Interviewer: The target is a PqqD family protein from a Deltaproteobacteria bacterium.

Target sequence: MRDPPERRNPVKQECERFSPDTIVQATPGKTFSAVEDEVVILDLEKGTYFALDEVGRFVWERLQAPKGVEELEAAILETYEVEPDVCRNDLLELLADLDRQGLIEIVE

Starting nanobody, numbered sequentially along the chain: QVQLVETGGGLVQPGGSLRLSCTASGFTFSRSIMTWYRQAPGKQRELVAVIFPDADVTNYTDSVRGRFTISRDNTKNMVYLQMNSLKPEDTAVYYCNVFPSDSWGQGTQVTVSS

The predicted pose of the binder on its target:
């Protein structure tokens, strides 16, 4: 599915919720398991699911404990060959998607 | 082509038990997330239970937790739903499915009548 270019402004929204110092963690009580290289996360109450690719699975597994956004970015850069700007944008977009689905929470 | 055949439904008194079976074909069963759904008259189909390829990873809707048990046999391409302590509100047509397929079998009727 392809998003219209003008409908997404994730950088502006990420500045409002996710700064480098923001601490996030996975919302407790979700059922998930690895399926091949991915992870599938089920919200049985909503009847919905979210599937994450290899990098998304890496992030999800780390979010089983509270993690800073900058800490997550650094972990990705140390593990995968990706440009820093691409990494940050992709990470913020992932976190925004997970937040929208109720799969992560900000730790105050 | 995904094919799903549900069996084991019937009429049972409140407090009784039934075991539903689902025979699956047309996909790699051992790598699949298998589900049970149910649809009561006049209601939308609702998810009841899920089992991941790691058969230890399961979950249930709250209304059946502790009463129903999903299991699988990867050597026979079968998924099961053991239903204990049945209540009238469990009356529905039960369907198995392979996540995320939109192909459905005929289902099996479970009627719990006092």
């Amino acid at each position: 599915m392809r998003d219209p270019p003008e409908r997404r402004n994730p950088v502006k929204q990420e500045c409002e919720r996710f700064s480098p110092d923001t601490i996030v963690q996975a919302t407790p009580g979700k059922t998930f398991s690895a399926v091949e290289d991915e992870v599938v996360i089920l919200d049985l109450e909503k009847g919905t699911y979210f599937a994450l690719d290899e990098v998304g699975r890496f992030v999800w597994e780390r979010l089983q404990a509270p993690k800073g956004v900058e800490e997550l970015e650094a972990a990705i850069l140390e593990t995968y060959e990706v440009e820093p700007d691409v990494c940050r944008n992709d990470l913020l977009e992932l976190l925004a998607d997970l937040d929208r689905q109720g799969l992560i929470e900000i730790v105050e | 082509q995904v094919q799903l055949v549900e069996t084991g439904g019937g009429l049972v008194q409140p407090g009784g038990s039934l075991r539903l079976s689902c025979t699956a074909s047309g996909f790699t069963f051992s790598r699949s997330i298998m589900t049970w759904y149910r649809q009561a008259p006049g209601k939308q189909r609702e998810l009841v239970a899920v089992i991941f390829p790691d058969a230890d990873v399961t979950n249930y809707t709250d209304s059946v937790r502790g009463r129903f048990t999903i299991s699988r046999d990867n050597t026979k391409n079968m998924v099961y739903l053991q239903m204990n302590s049945l209540k009238p509100e469990d009356t529905a047509v039960y369907y198995c499915n392979v996540f995320p397929s939109d192909s459905w079998g005929q289902g099996t009727q479970v009627t719990v009548s006092s």

Designer: Every structure and binding outcome here comes from computation rather than experiment.

Interviewer: What does the binder mutation Pro100→Arg do in CDR3?

Designer: It is predicted to improve binding and becomes the running best. Proline only grazes target Tyr49, whereas the long, positive arginine forms a salt bridge with target Glu38. Binder Thr35 also gains a hydrogen bond to that tyrosine, and binder Ile33 packs against it, though contacts with target Leu44 go.

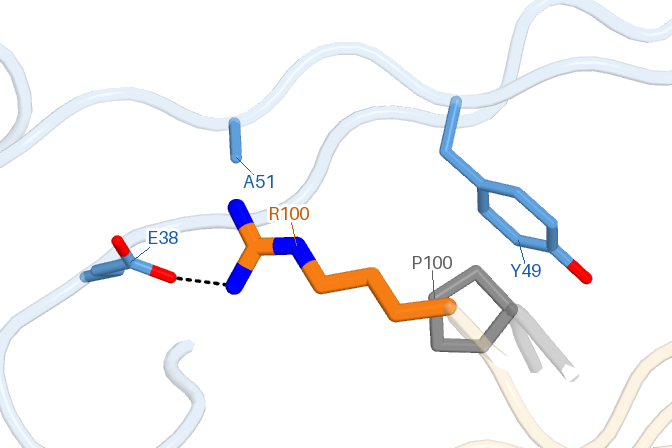
Binder Pro100→Arg beside target Glu38, Tyr49 and Ala51, with the old side chain gray, the new one orange and target residues blue. Dashes in these pictures mark polar contacts in a single prediction; a bond that most other predictions lack is treated as absent in the text.

Interviewer: How about Arg31→Lys + Thr35→Ile, both in CDR1?

Designer: Predicted affinity falls sharply against the running best. Either residue at 31 only brushes target Val35 and Glu36. Isoleucine lacks threonine's hydroxyl, so the hydrogen bond to target Tyr49 disappears, as does neighbouring packing on that ring. That is the likelier cause, though the mutations come together.

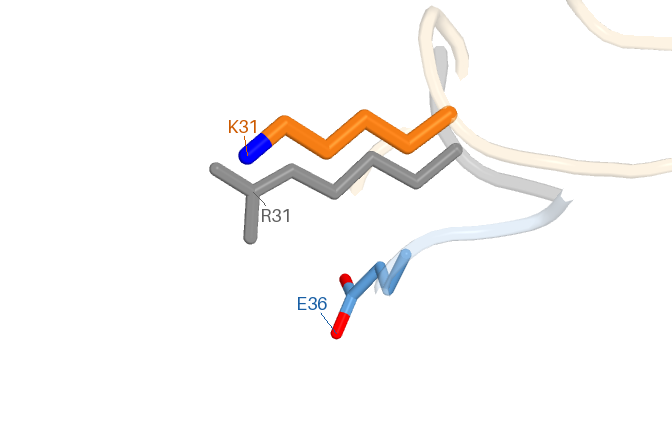
Binder Arg31→Lys near target Glu36.

Interviewer: And Val50→Tyr + Arg100→Lys?

Designer: This candidate ranks far lower, with no reliable binding arrangement. In the running best, CDR2's Val50 rests against target Leu42 and Tyr49. Tyrosine might crowd that space, and lysine, although positive, might not reproduce arginine's salt bridge.

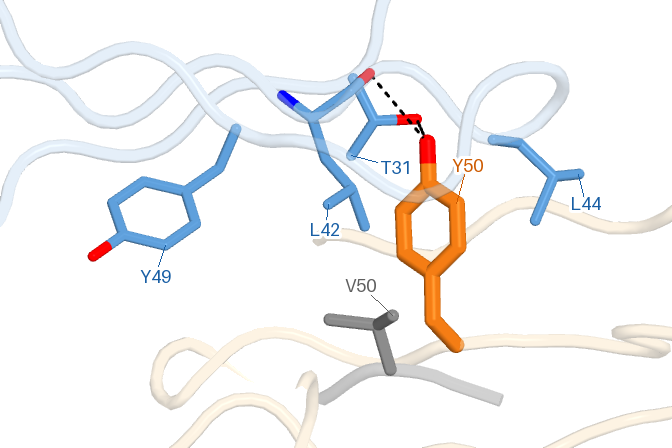
Binder Val50→Tyr with target Thr31, Leu42, Leu44 and Tyr49.

Interviewer: What happens with Phe52→Ile + Phe99→Asn?

Designer: They are predicted to be very damaging, and the binder's placement becomes uncertain. CDR2's Phe52 normally covers target Thr31, Phe32, Ser33 and Val40, while CDR3's Phe99 lies against target Val40 and Tyr49. Removing both rings probably sacrifices much of the nonpolar packing.

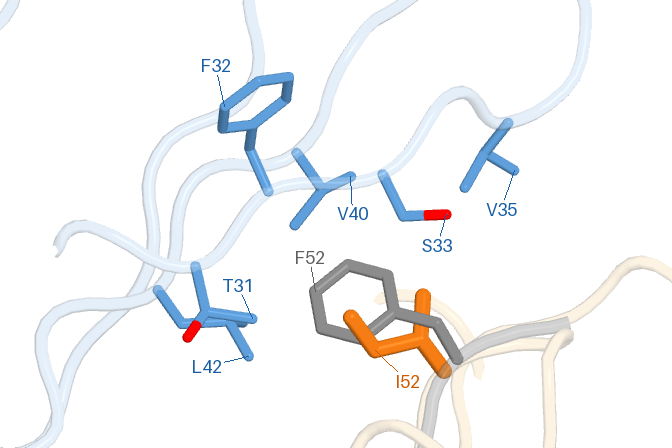
Binder Phe52→Ile with target Thr31, Phe32, Ser33, Val35, Val40 and Leu42.

Interviewer: Suppose the pair is Val57→Asp + Phe99→Asn?

Designer: Again it is predicted to bind far worse, without a dependable model of the complex. Val57, in CDR2, ordinarily packs against target Ser33. Both mutations put polar groups where nonpolar ones touched the target, which may be costly to bury, but their effects cannot be separated.

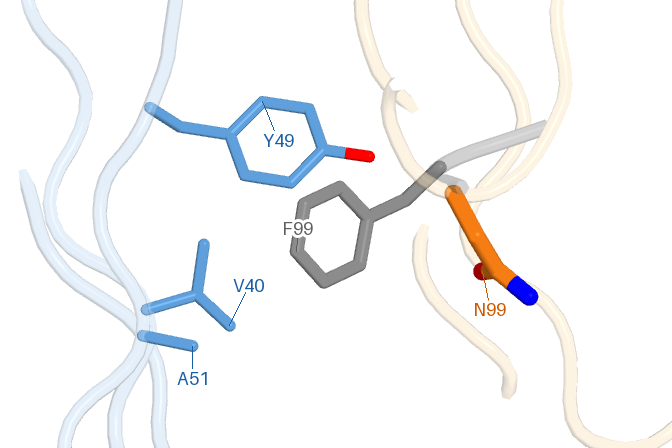
Binder Phe99→Asn with target Val40, Tyr49 and Ala51.

Interviewer: What about Phe52→Glu + Phe99→Trp?

Designer: The candidate ranks much lower and has no trustworthy pose. Glutamate would bring a charge up to nonpolar target Val40, plausibly a poor match. That leaves open whether the larger ring at 99 could work alone.

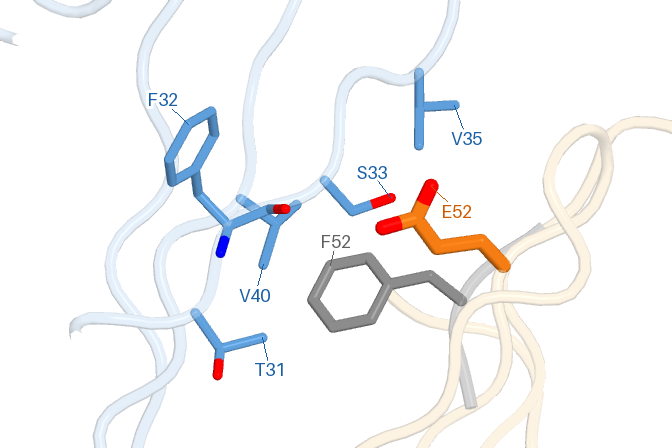
Binder Phe52→Glu with target Thr31, Phe32, Ser33, Val35 and Val40.

Interviewer: How does Phe52→Met + Arg100→Leu fare?

Designer: It is predicted to impair binding severely, and no clear docking emerges. Methionine is hydrophobic but lacks phenylalanine's flat face, and leucine cannot form the salt bridge with target Glu38. Either could matter.

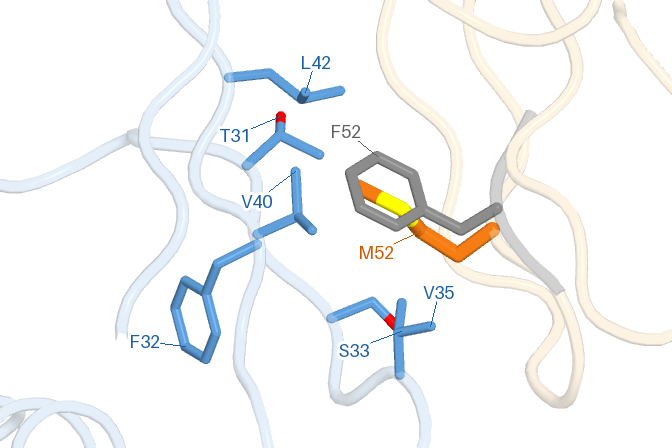
Binder Phe52→Met with target Thr31, Phe32, Ser33, Val35, Val40 and Leu42.

Interviewer: And Phe52→Trp + Arg100→Glu?

Designer: Predicted affinity drops steeply, leaving the pose unresolved. Tryptophan may be too bulky for phenylalanine's place, while glutamate would face target Glu38 with a like charge, presumably turning attraction into repulsion.

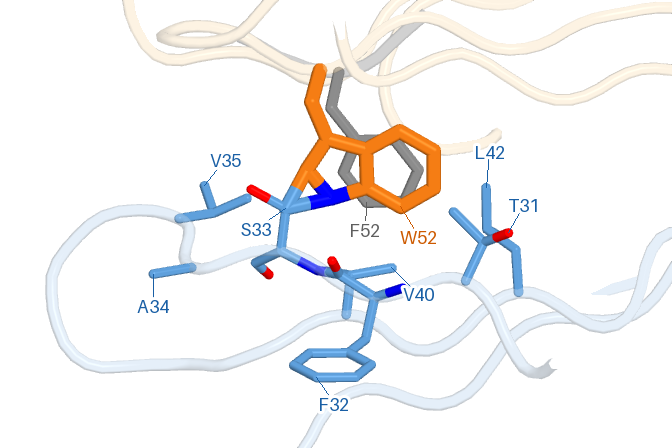
Binder Phe52→Trp with target Thr31, Phe32, Ser33, Ala34, Val35, Val40 and Leu42.

Interviewer: What does Thr35→Phe do alone?

Designer: It is predicted to bind worse. The ring packs against target Tyr49, but the hydrogen bond is gone, and binder Ile33 and Val50 lose touch with that tyrosine. As with isoleucine, a hydrophobic replacement seems a poor trade for the small hydroxyl-bearing side chain.

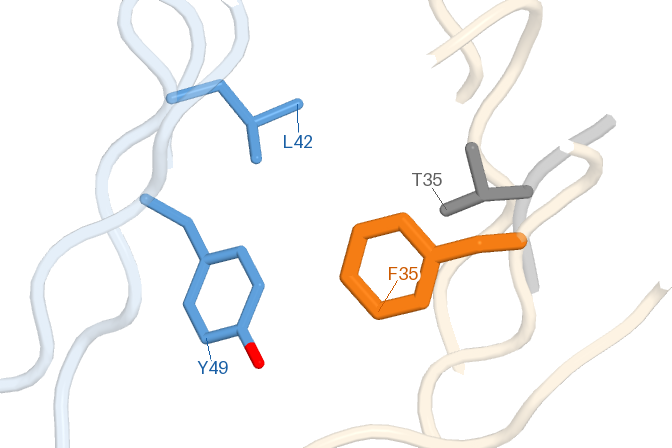
Binder Thr35→Phe with target Leu42 and Tyr49.

Interviewer: What about Arg31→Lys + Met34→Leu in CDR1?

Designer: This candidate ranks higher, so both mutations join Arg100 in the running best. The contacts don't explain why: residue 31 still skims target Val35 and Glu36, and neither residue at 34 steadily touches the target. It does suggest that Thr35→Ile was the problem in lysine's earlier pairing.

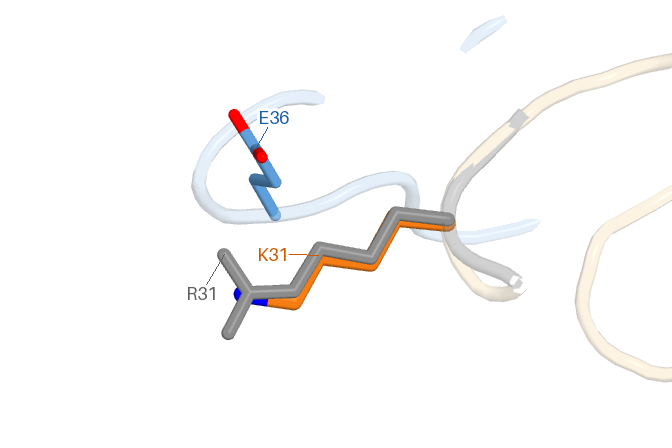
Binder Arg31→Lys beside target Glu36.

Interviewer: From there, what does Phe52→Leu do?

Designer: It is predicted to be highly damaging, with no convincing placement on the target. This isolates position 52. Hydrophobicity alone appears insufficient, perhaps because branched leucine cannot cover target Thr31, Phe32, Ser33 and Val40 as a flat ring does.

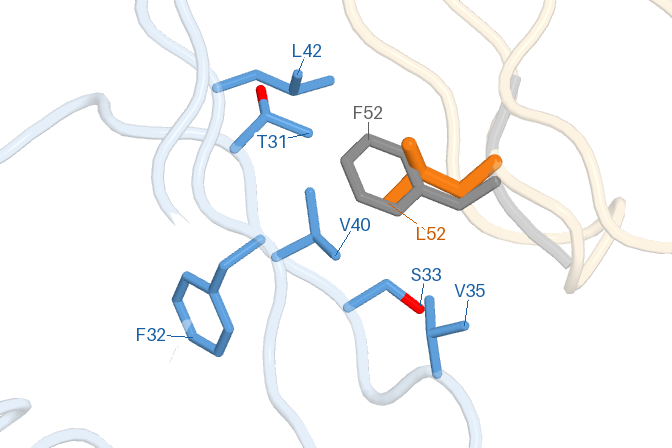
Binder Phe52→Leu with target Thr31, Phe32, Ser33, Val35, Val40 and Leu42.

Interviewer: And Phe52→Tyr?

Designer: That also ranks far lower, and its pose is uncertain. Tyrosine keeps the ring and adds only a hydroxyl, which may lack room or a hydrogen-bonding partner. The site seems to select for phenylalanine's particular size, shape and nonpolar character.

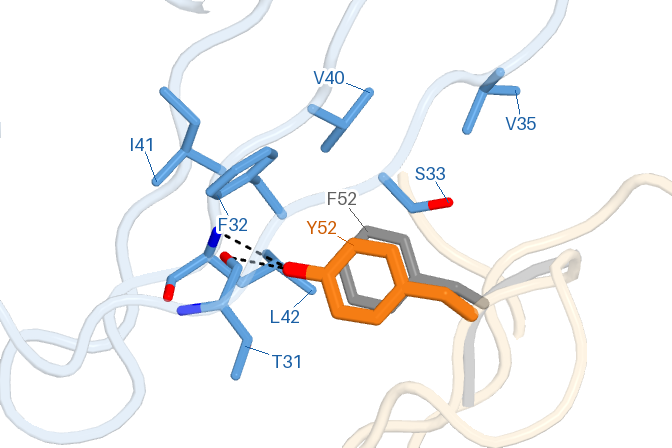
Binder Phe52→Tyr with target Thr31, Phe32, Ser33, Val35, Val40, Ile41 and Leu42.

Interviewer: How does Lys31→Ser + Arg100→His compare?

Designer: It is predicted to bind much worse. Serine remains as peripheral as lysine. Histidine, shorter than arginine and mostly neutral, loses the bridge to target Glu38, and binder Ile33, Thr35 and Val50 all let go of target Tyr49. Arginine may help hold that neighbouring patch in place.

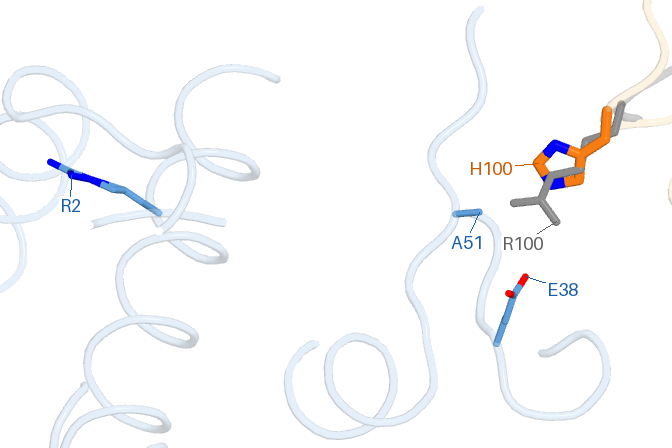
Binder Arg100→His with target Arg2, Glu38 and Ala51.

Interviewer: What of Lys31→Gly + Arg100→Trp?

Designer: Predicted affinity falls a long way, and no binding mode stands out. Glycine removes a side chain that hardly meets the target, though it could loosen CDR1. Tryptophan offers bulk but no positive charge for target Glu38.

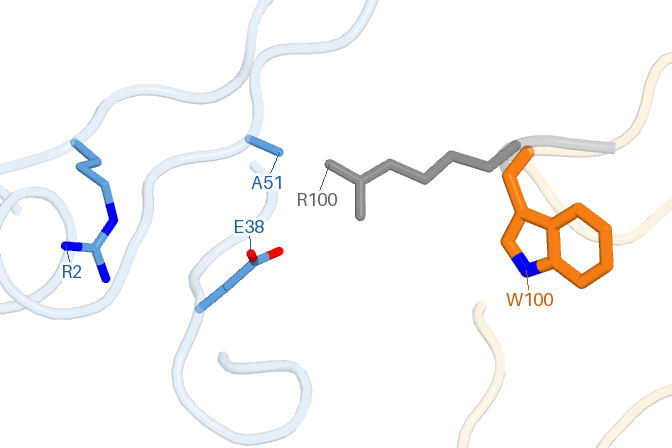
Binder Arg100→Trp with target Arg2, Glu38 and Ala51.

Interviewer: And Thr35→Val + Arg100→Thr?

Designer: Together they are predicted to impair binding greatly. Valine has threonine's shape but cannot hydrogen-bond to target Tyr49, and threonine at 100 cannot bridge to target Glu38. Neither keeps a steady contact, and nearby packing on target Tyr49 and Gly47 goes too.

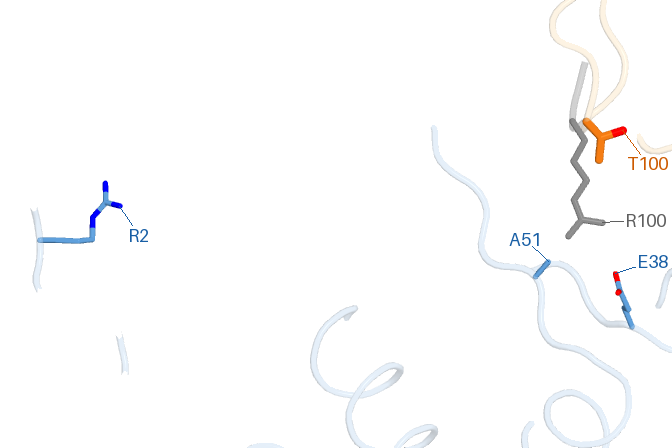
Binder Arg100→Thr with target Arg2, Glu38 and Ala51.

Interviewer: What happens with Ile33→Met + Ala55→Pro?

Designer: The pair is predicted to be advantageous and enters the running best. In CDR1, flexible methionine keeps isoleucine's contacts with target Val40 and Tyr49 but exchanges target Val35 for Leu42. Binder Phe52 leaves target Thr31 and picks up Val35 and Leu42, suggesting a better hydrophobic fit. Like alanine, Pro55 makes no steady target contact, but it might stiffen CDR2, so neither mutation gets sole credit.

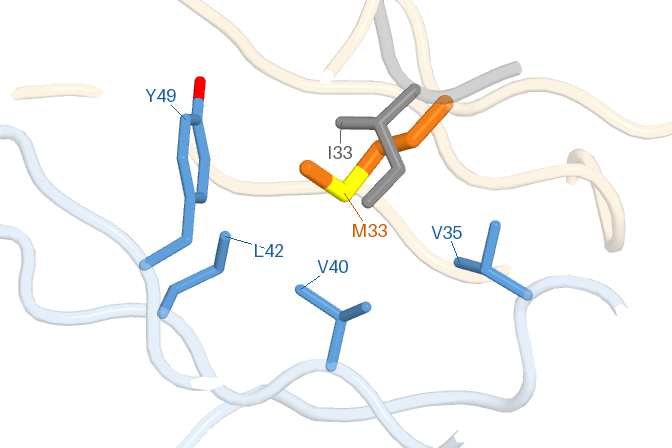
Binder Ile33→Met with target Val35, Val40, Leu42 and Tyr49.

Interviewer: And Val50→Leu + Phe99→Tyr?

Designer: This candidate ranks lower than the running best. Leucine still packs against target Leu42. Tyrosine keeps phenylalanine's contacts, reaches target Val35 and hydrogen-bonds to target Glu38. However, binder Met33 loses target Leu42, and binder Thr35 loses its hydrogen bond to target Tyr49. The larger side chains may disturb more than they add.

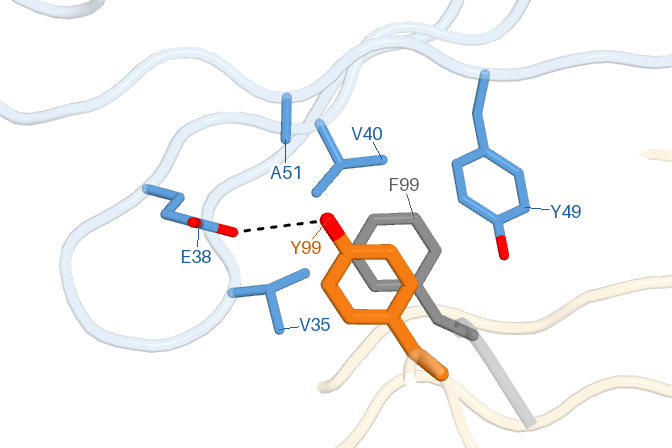
Binder Phe99→Tyr with target Val35, Glu38, Val40, Tyr49 and Ala51.

Interviewer: Which design comes out best overall?

Designer: The one carrying Arg31→Lys + Ile33→Met + Met34→Leu + Ala55→Pro + Pro100→Arg. It is predicted to bind far better than the start, with a confidently modelled interface.

Its sequence: QVQLVETGGGLVQPGGSLRLSCTASGFTFSKSMLTWYRQAPGKQRELVAVIFPDPDVTNYTDSVRGRFTISRDNTKNMVYLQMNSLKPEDTAVYYCNVFRSDSWGQGTQVTVSS

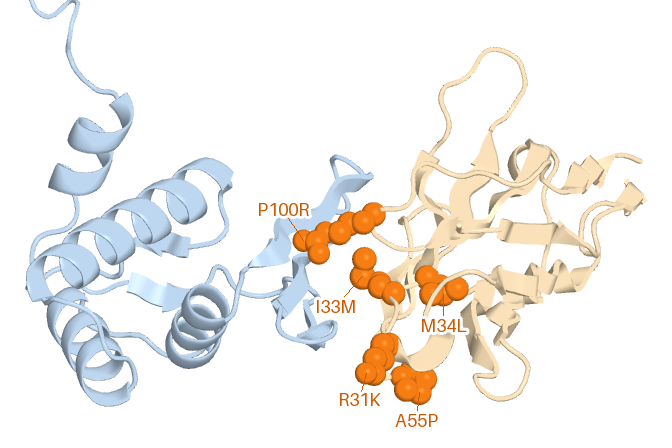
The whole final complex, with the target pale blue, the binder pale orange and side chains that differ from the start as orange spheres.

Interviewer: So what does this target want from a binder?

Designer: The predictions favor nonpolar packing across its strands, flanked by well-placed polar contacts. Binder Phe52 is central, covering target Phe32, Ser33, Val35, Val40 and Leu42, and even its close relatives leucine and tyrosine rank far lower. Binder Met33 and Phe99 add hydrophobic cover over target Val40 and Tyr49, while compact Val50 meets target Leu42.

For the polar contacts, they favor arginine at binder position 100 to pair with target Glu38, and hydroxyls on binder Thr35 and framework Tyr37 to hydrogen-bond with target Tyr49. Binder Asn59 also hydrogen-bonds to target Thr31.

They argue against replacing Phe52 or making position 35 hydrophobic. Losing Arg100, enlarging Val50 and putting polar residues at 57 or 99 also look unfavorable, although that evidence comes only from paired mutations.